# Fitting a minibinder to a helical patch on a PIN domain

A tyrosine stands near one end of a helical patch on the target, a PIN domain-containing protein, offering a broad ring for packing and a hydroxyl for hydrogen bonding. Beyond it, aliphatic side chains lie among charged ones. A 70-residue minibinder is modelled against this surface. All structures and binding effects here are computed rather than measured, and they may be mistaken.

Target sequence: MRPIYIDVCALSRPFDDQSFLRIRLETEALNLILLNVREGRYTLLISPVHLNEIEAISETYERVELLLILDKLGEPIKVDLTKTRERAEELVKLNFGVADAAHIAFAEQAGAQFITCDDILIKKCLKHQMKVWCGSPVTFCEKEDLK

Starting binder: DWKEKMEEVREELREAFLENGGTEEEFEEFWEEFKELIKKSPRSGRKFIAKKYPDNAEAFIRIVVDKFGL

In silico complex, binder last:
């Protein structure tokens, strides 16, 4: 079983302005990843951070579609919440945003590859040598040779 | 087959619509526009639901997704 963890910014790419090439490429990469989740190649892990962020989205279509993706394709994460909170607090001290720190702490505790569209977050993950692979949807598809 | 899926979706949406305080006349007006949008793409139909019925969007869109997929 190959667990992956996709943060909300990456999951949201299909709902962003597709007139930008980067957004279209990231959207297509995300769709390919989700196809491979549907086909059983990866397990998509969902944490309480996903729900908190998605339920705060004001645009109804985006919020509902994201919740359905989690319900149909996702698997609730099962990790030690105390260790996860402690790790998230460490990451906040290293200048990660609170939500980002929580996402990464969950991904690390579950041993899940971490996928985000946030270049600054990726750079921070590389700087602080996270215990899991961190990268963009496009880079993930490339390293996994997804077609 | 597509016709069977459309009829099942229509009936489930009608029941949900009436349960949530809609009238038969209001449902028929919605259905006439919705069926043309969903022929174009299921996503077009779901987006229409979200725009027109934001309070019931999750329940109604789930009915569509259960029959046609995401």

At the start, binder helix 3 surrounds the tyrosine, target Tyr61. Its Lys47 and Ala50 lie against it, Arg43 hydrogen-bonds to it, and Arg43 and Arg46 form salt bridges with target Glu65. Binder helix 4 covers target Val64 and Leu68 and pairs charges with target Asp71 and Lys72. Each mutant is made from the best design so far, called the parent, and is compared with it.

## The scaffold and the face of helix 4

Mutant V9A+Y53F is predicted to be strongly affinity-lowering and is set aside. Neither binder Val9, in helix 1, nor Tyr53, in a loop, keeps a steady contact with the target, yet the mutant cannot be placed on it reliably. A smaller side chain at position 9 or the missing hydroxyl at 53 may disturb the binder's own fold, but their effects cannot be separated.

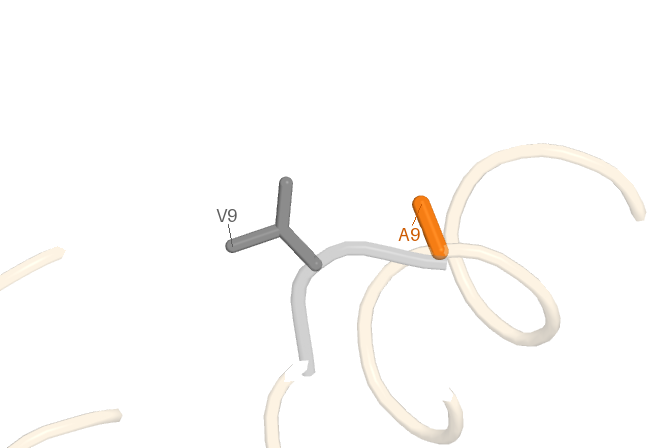
V9A is laid onto the parent's pose, with no target residue near enough to draw; close-ups show the old side chain in gray, the new in orange and any target residues in blue. Dashes in these pictures mark polar contacts in a single prediction; the description keeps to bonds found in a majority of the models.

W2F+E58L appears to improve predicted binding greatly, and this mutant becomes the parent. Binder position 2, in helix 1, has no lasting target contact with either side chain. In helix 4, Glu58 touches target Val64, whereas Leu58 reaches both Val64 and Leu68. Replacing a carboxylate with hydrocarbon plausibly suits these nonpolar neighbours, although this pair alone cannot assign the credit.

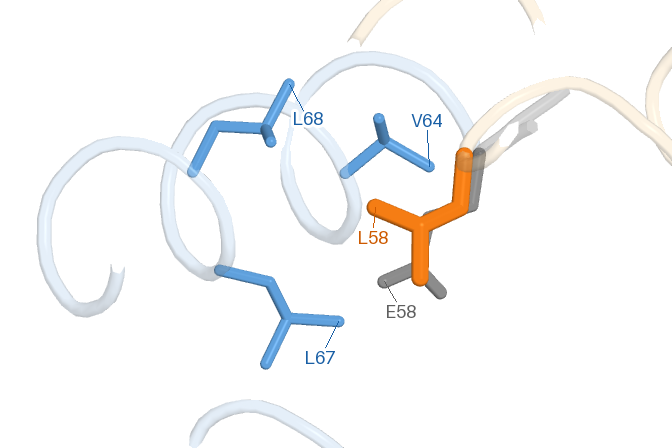
E58L is shown with target Val64, Leu67 and Leu68.

In the calculations, D66E appears to compromise binding, so the parent keeps Asp66. This helix 4 residue forms a salt bridge with target Lys72, and glutamate does too. A close approach between the like charges of binder Arg62 and target Lys72 even disappears. The contacts therefore do not explain the loss.

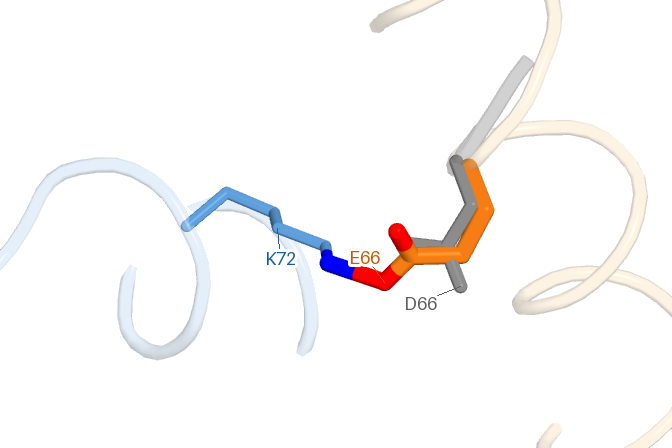
D66E is shown with target Lys72.

## Helices 3 and 4 around target Val64 and Glu65

R43Y yields a binder expected to grip the target about as firmly as the parent, and it is not adopted. Binder Arg43 gives up its salt bridge with target Glu65, and the new tyrosine only grazes target Tyr61. That bridge seems dispensable, perhaps because binder Arg46 pairs with the same glutamate.

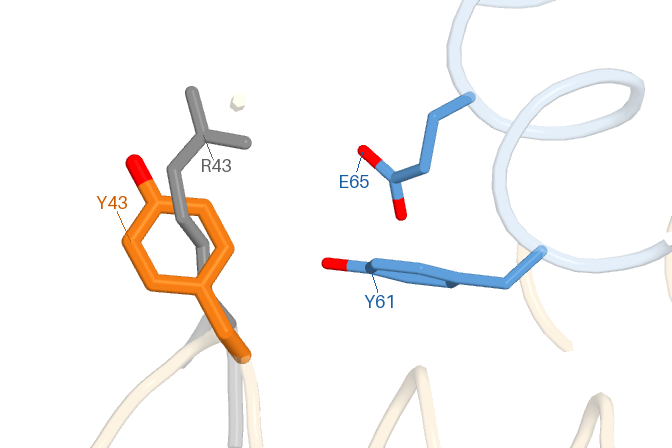
R43Y is shown with target Tyr61 and Glu65.

For L58E+A59P, the predicted change in binding is a large decrease, and the parent stands. The first mutation removes the leucine lying against target Val64 and Leu68. The second puts proline into helix 4 at a position with no regular target contact. No dependable bound arrangement emerges. Proline lacks the backbone amide hydrogen used in helical bonding, so a distorted helix may compound the loss of nonpolar packing.

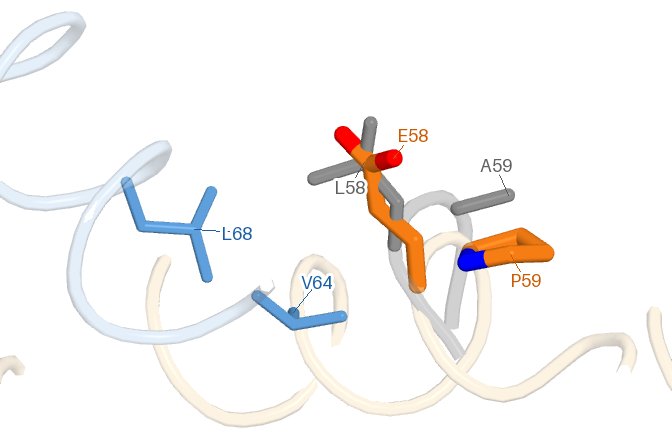
L58E+A59P is shown with target Val64 and Leu68.

Mutant R46S is modelled as affinity-lowering and is dropped. Binder Arg46, in helix 3, both rests against target Glu65 and forms a salt bridge with it. Serine is short and uncharged, and merely brushes target Tyr61 and Glu65. Elsewhere, binder Val65 gains contact with target Leu68, and binder Arg62 is no longer close to target Lys72, but these shifts apparently cannot make up for the arginine.

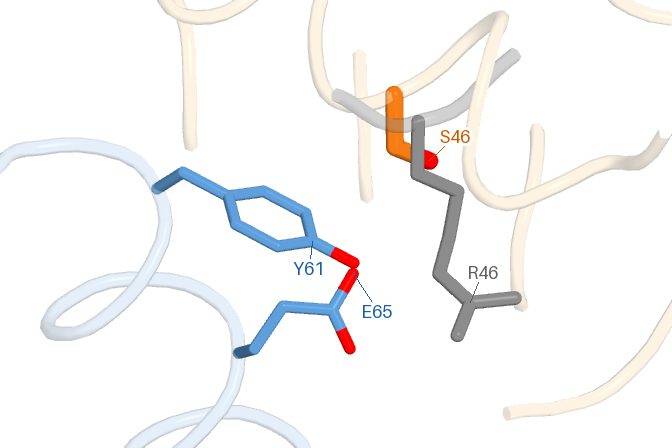
R46S is shown with target Tyr61 and Glu65.

I61M appears to improve computed binding and is carried forward, joining W2F+E58L in the parent. Binder Ile61, in helix 4, contacts target Val64 and Leu68. Methionine keeps both and extends to target Tyr61 and Glu65. Isoleucine branches next to the backbone, whereas methionine is longer, unbranched and flexible, which probably lets it fill the space between the aliphatic patch and the tyrosine. The like-charge approach of binder Arg62 to target Lys72 also vanishes, but it does so in less favored mutants too, so added packing is the likelier cause.

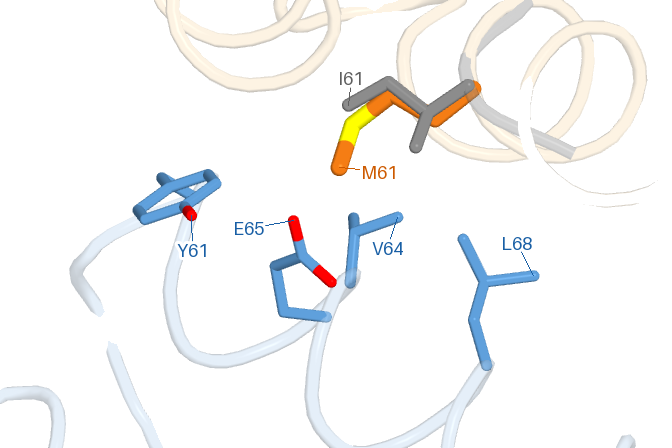
I61M is shown with target Tyr61, Val64, Glu65 and Leu68.

## Outlying positions and the central contacts

According to the model, E24L+K51E appears to be neutral for binding, and neither mutation is kept. Binder positions 24, in helix 2, and 51, in helix 3, have no persistent target contact before or after. Position 51 directly follows the contacting Ala50, but successive helical residues point about 100 degrees apart, which may explain why a charge reversal is tolerated in this pair.

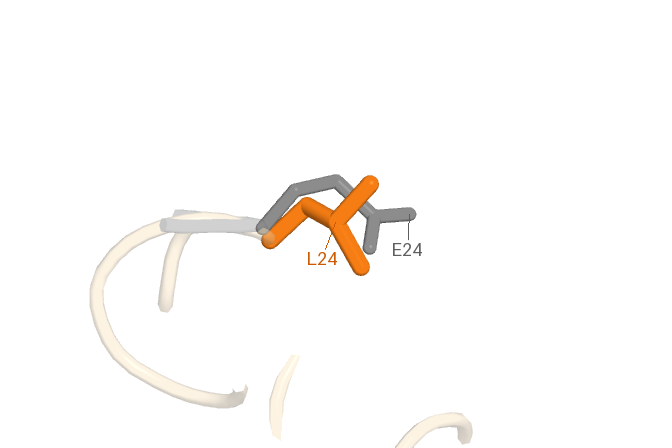
E24L is shown, with no target residue close enough to draw.

L58E yields a binder predicted to grip the target less firmly than the parent, so leucine stays. Glutamate still touches target Val64 but no longer reaches Leu68. This reversal isolates binder position 58 and supports the inference that leucine contributes to the gain from W2F+E58L. The loss is milder than with L58E+A59P, suggesting that proline does additional harm, although the two mutants have different parents.

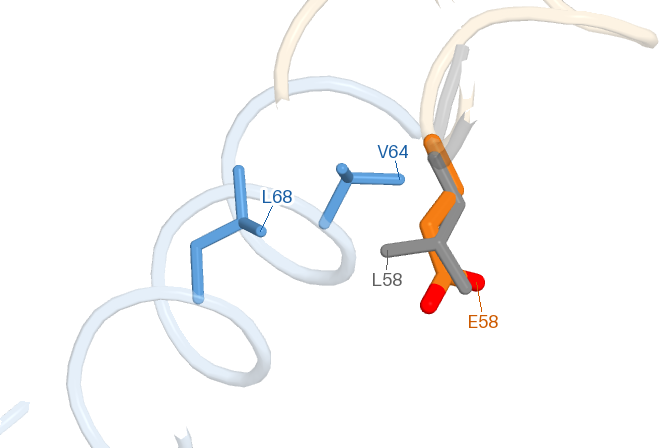
L58E is shown with target Val64 and Leu68.

For R46V, the computed change in binding is a steep decrease, and Arg46 is retained. Valine lies against target Tyr61 but loses both the packing and the salt bridge with target Glu65. Helix 4 is affected as well: binder Met61 leaves target Leu68, and binder Val65 and Asp66 both let go of target Lys72. Serine and valine each lack arginine's reach and charge, which probably accounts for their shared decline. Valine's branched shape, less comfortable in a helix, may add to the cost.

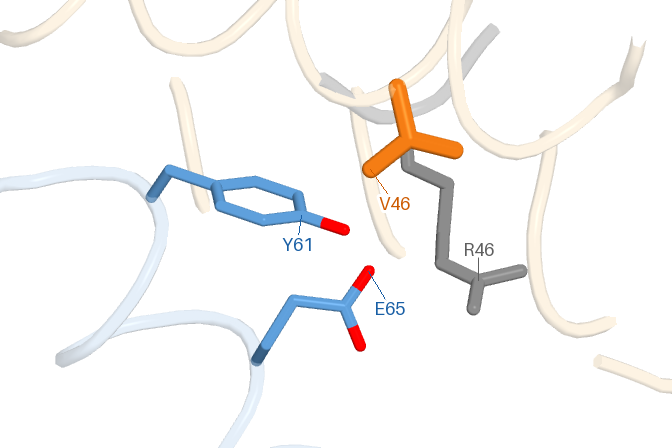
R46V is shown with target Tyr61 and Glu65.

Mutant E24L is predicted to be affinity-preserving and leaves the parent unchanged. Neither glutamate nor leucine engages the target from this helix 2 position. The same substitution is favored at binder position 58, so added hydrocarbon seems to help where it has a nonpolar partner to meet.

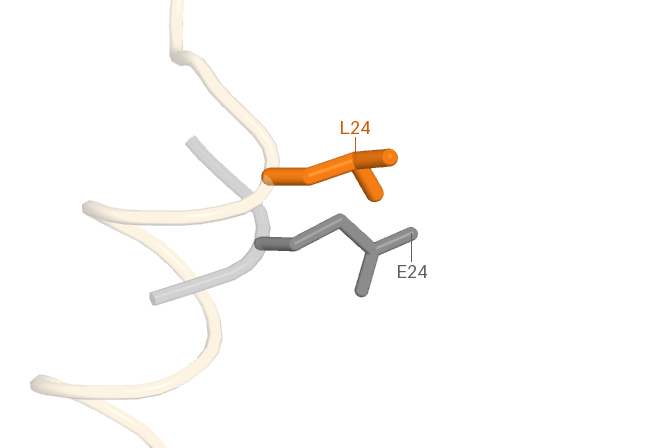
E24L is shown without target residues, as none lies close enough.

E12K appears to have essentially no effect on modelled binding and is not carried forward. Binder position 12, in helix 1, makes no sustained target contact with either charge. With no salt bridge to the target made or broken, the reversal presumably matters little to the interface.

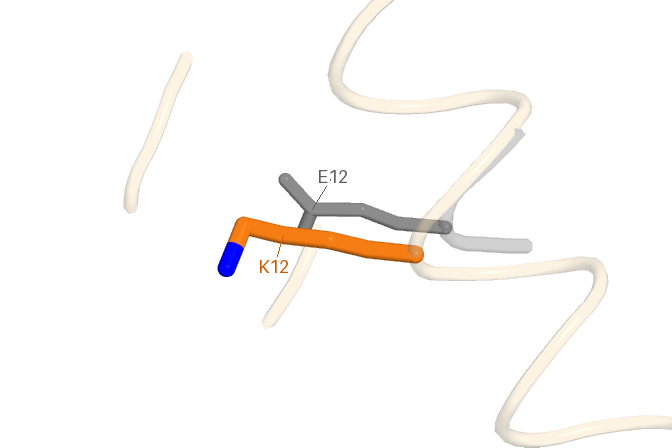
E12K is shown, with no target residue near enough to include.

## The binder's C-terminal end

In the predictions, V65D+L70Y appears to compromise binding severely, and the mutant is discarded. In the parent, binder Val65 leans on target Lys72, while the terminal Leu70 nestles against target Leu68, Ile69 and Leu73. The new Asp65 only skims target Leu68 and Lys72. Tyr70 keeps target Leu73 but otherwise shifts to target Leu34 and a backbone hydrogen bond with target Arg38.

Other contacts fall away too: binder Pro54 with target Thr60, binder Met61 with target Leu68, and the bridge from binder Asp66 to target Lys72. A charge beside the nonpolar patch, a bulky ring at its end, or both may pull the binder out of position. Neither mutation can be blamed alone.

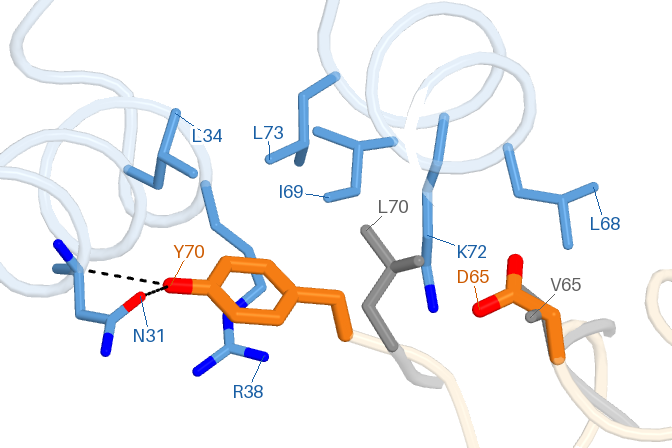
V65D+L70Y is shown with target Asn31, Leu34, Arg38, Leu68, Ile69, Lys72 and Leu73.

## The alanines facing target Thr60

A57K yields a binder expected to grip the target far less firmly than the parent, which is retained. Binder Ala57, in helix 4, lightly touches target Thr60 and Val64. With lysine there, the model finds no convincing placement for the binder. A light contact need not mean spare room: alanine may occupy a gap too narrow for a long, charged side chain.

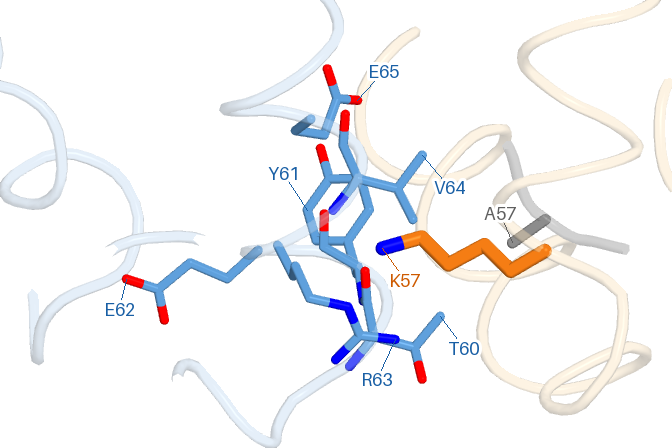
A57K is laid onto the parent's pose beside target residues Thr60 through Glu65.

For A50Q, the predicted change in binding is a large decrease, so alanine stays. Binder Ala50, in helix 3, sits directly against target Thr60 and Tyr61, whereas the glutamine mutant has no well-defined bound position. A methyl group probably lets the helices approach closely. Glutamine would need both more space and partners for its polar amide.

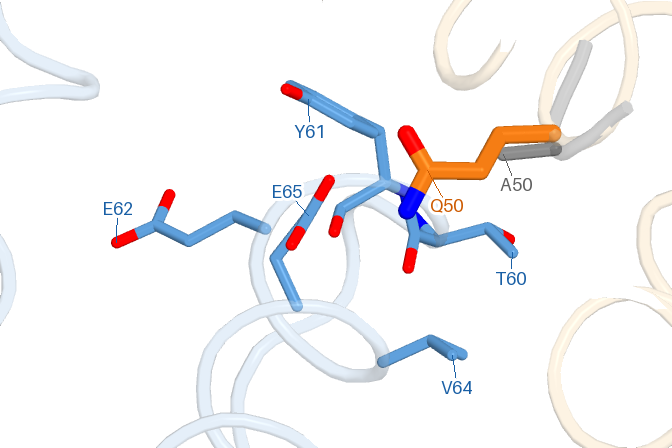
A50Q is laid onto the parent's pose beside target Thr60, Tyr61, Glu62, Val64 and Glu65.

## The charged edge at target Lys72

Mutant D66N is modelled as affinity-preserving and does not replace the parent. Asparagine resembles aspartate in size but has no charge. The bridge from binder position 66 to target Lys72 disappears, as does that from binder Arg62 to target Asp71. Such pairs may contribute little because water competes for their charges. Since glutamate keeps the Lys72 bridge yet lowers predicted binding, side-chain length may matter more than charge at position 66.

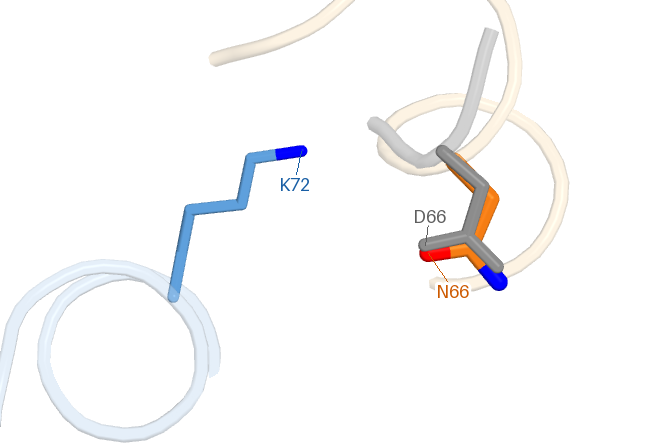
D66N is shown with target Lys72.

## The whole interface

The best design overall carries W2F+E58L+I61M. It is predicted to bind far better than the starting design, and its interface is modelled with confidence.

Final binder: DFKEKMEEVREELREAFLENGGTEEEFEEFWEEFKELIKKSPRSGRKFIAKKYPDNALAFMRIVVDKFGL

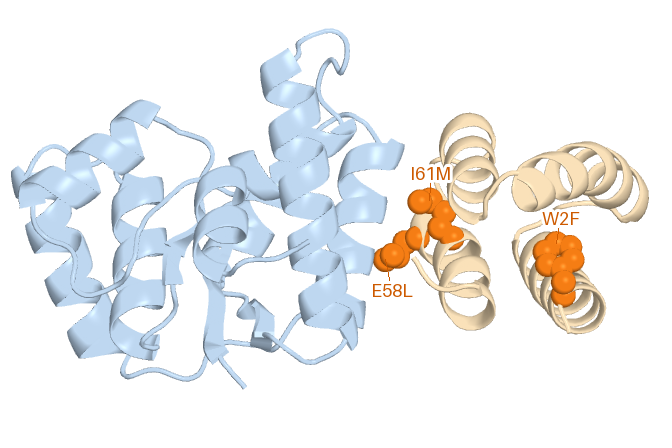
The final complex shows the target in pale blue and the binder in pale orange, with side chains that differ from the start as orange spheres.

The predictions favor a binder that covers target Val64 and Leu68 with nonpolar side chains from helix 4: leucine at position 58, and at 61 a flexible methionine that also reaches target Tyr61 and Glu65. From helix 3, they favor a long, positive arginine at 46 to pair with target Glu65. Near target Thr60, they favor small alanines at binder positions 50 and 57. Binder Val65 and Leu70 extend the packing toward target Lys72 and Leu73, although they are tested only together.

The salt bridges from binder positions 43 and 66 appear less important, and the mutations tried at 12, 24 and 51 bring no predicted gain. The models disfavor long polar side chains at 50 or 57, short uncharged ones at 46, and glutamate at 58 or 66. They also disfavor V65D+L70Y at the end of the patch, and combinations that may unsettle the binder's fold, such as V9A+Y53F or the pair that puts proline into helix 4.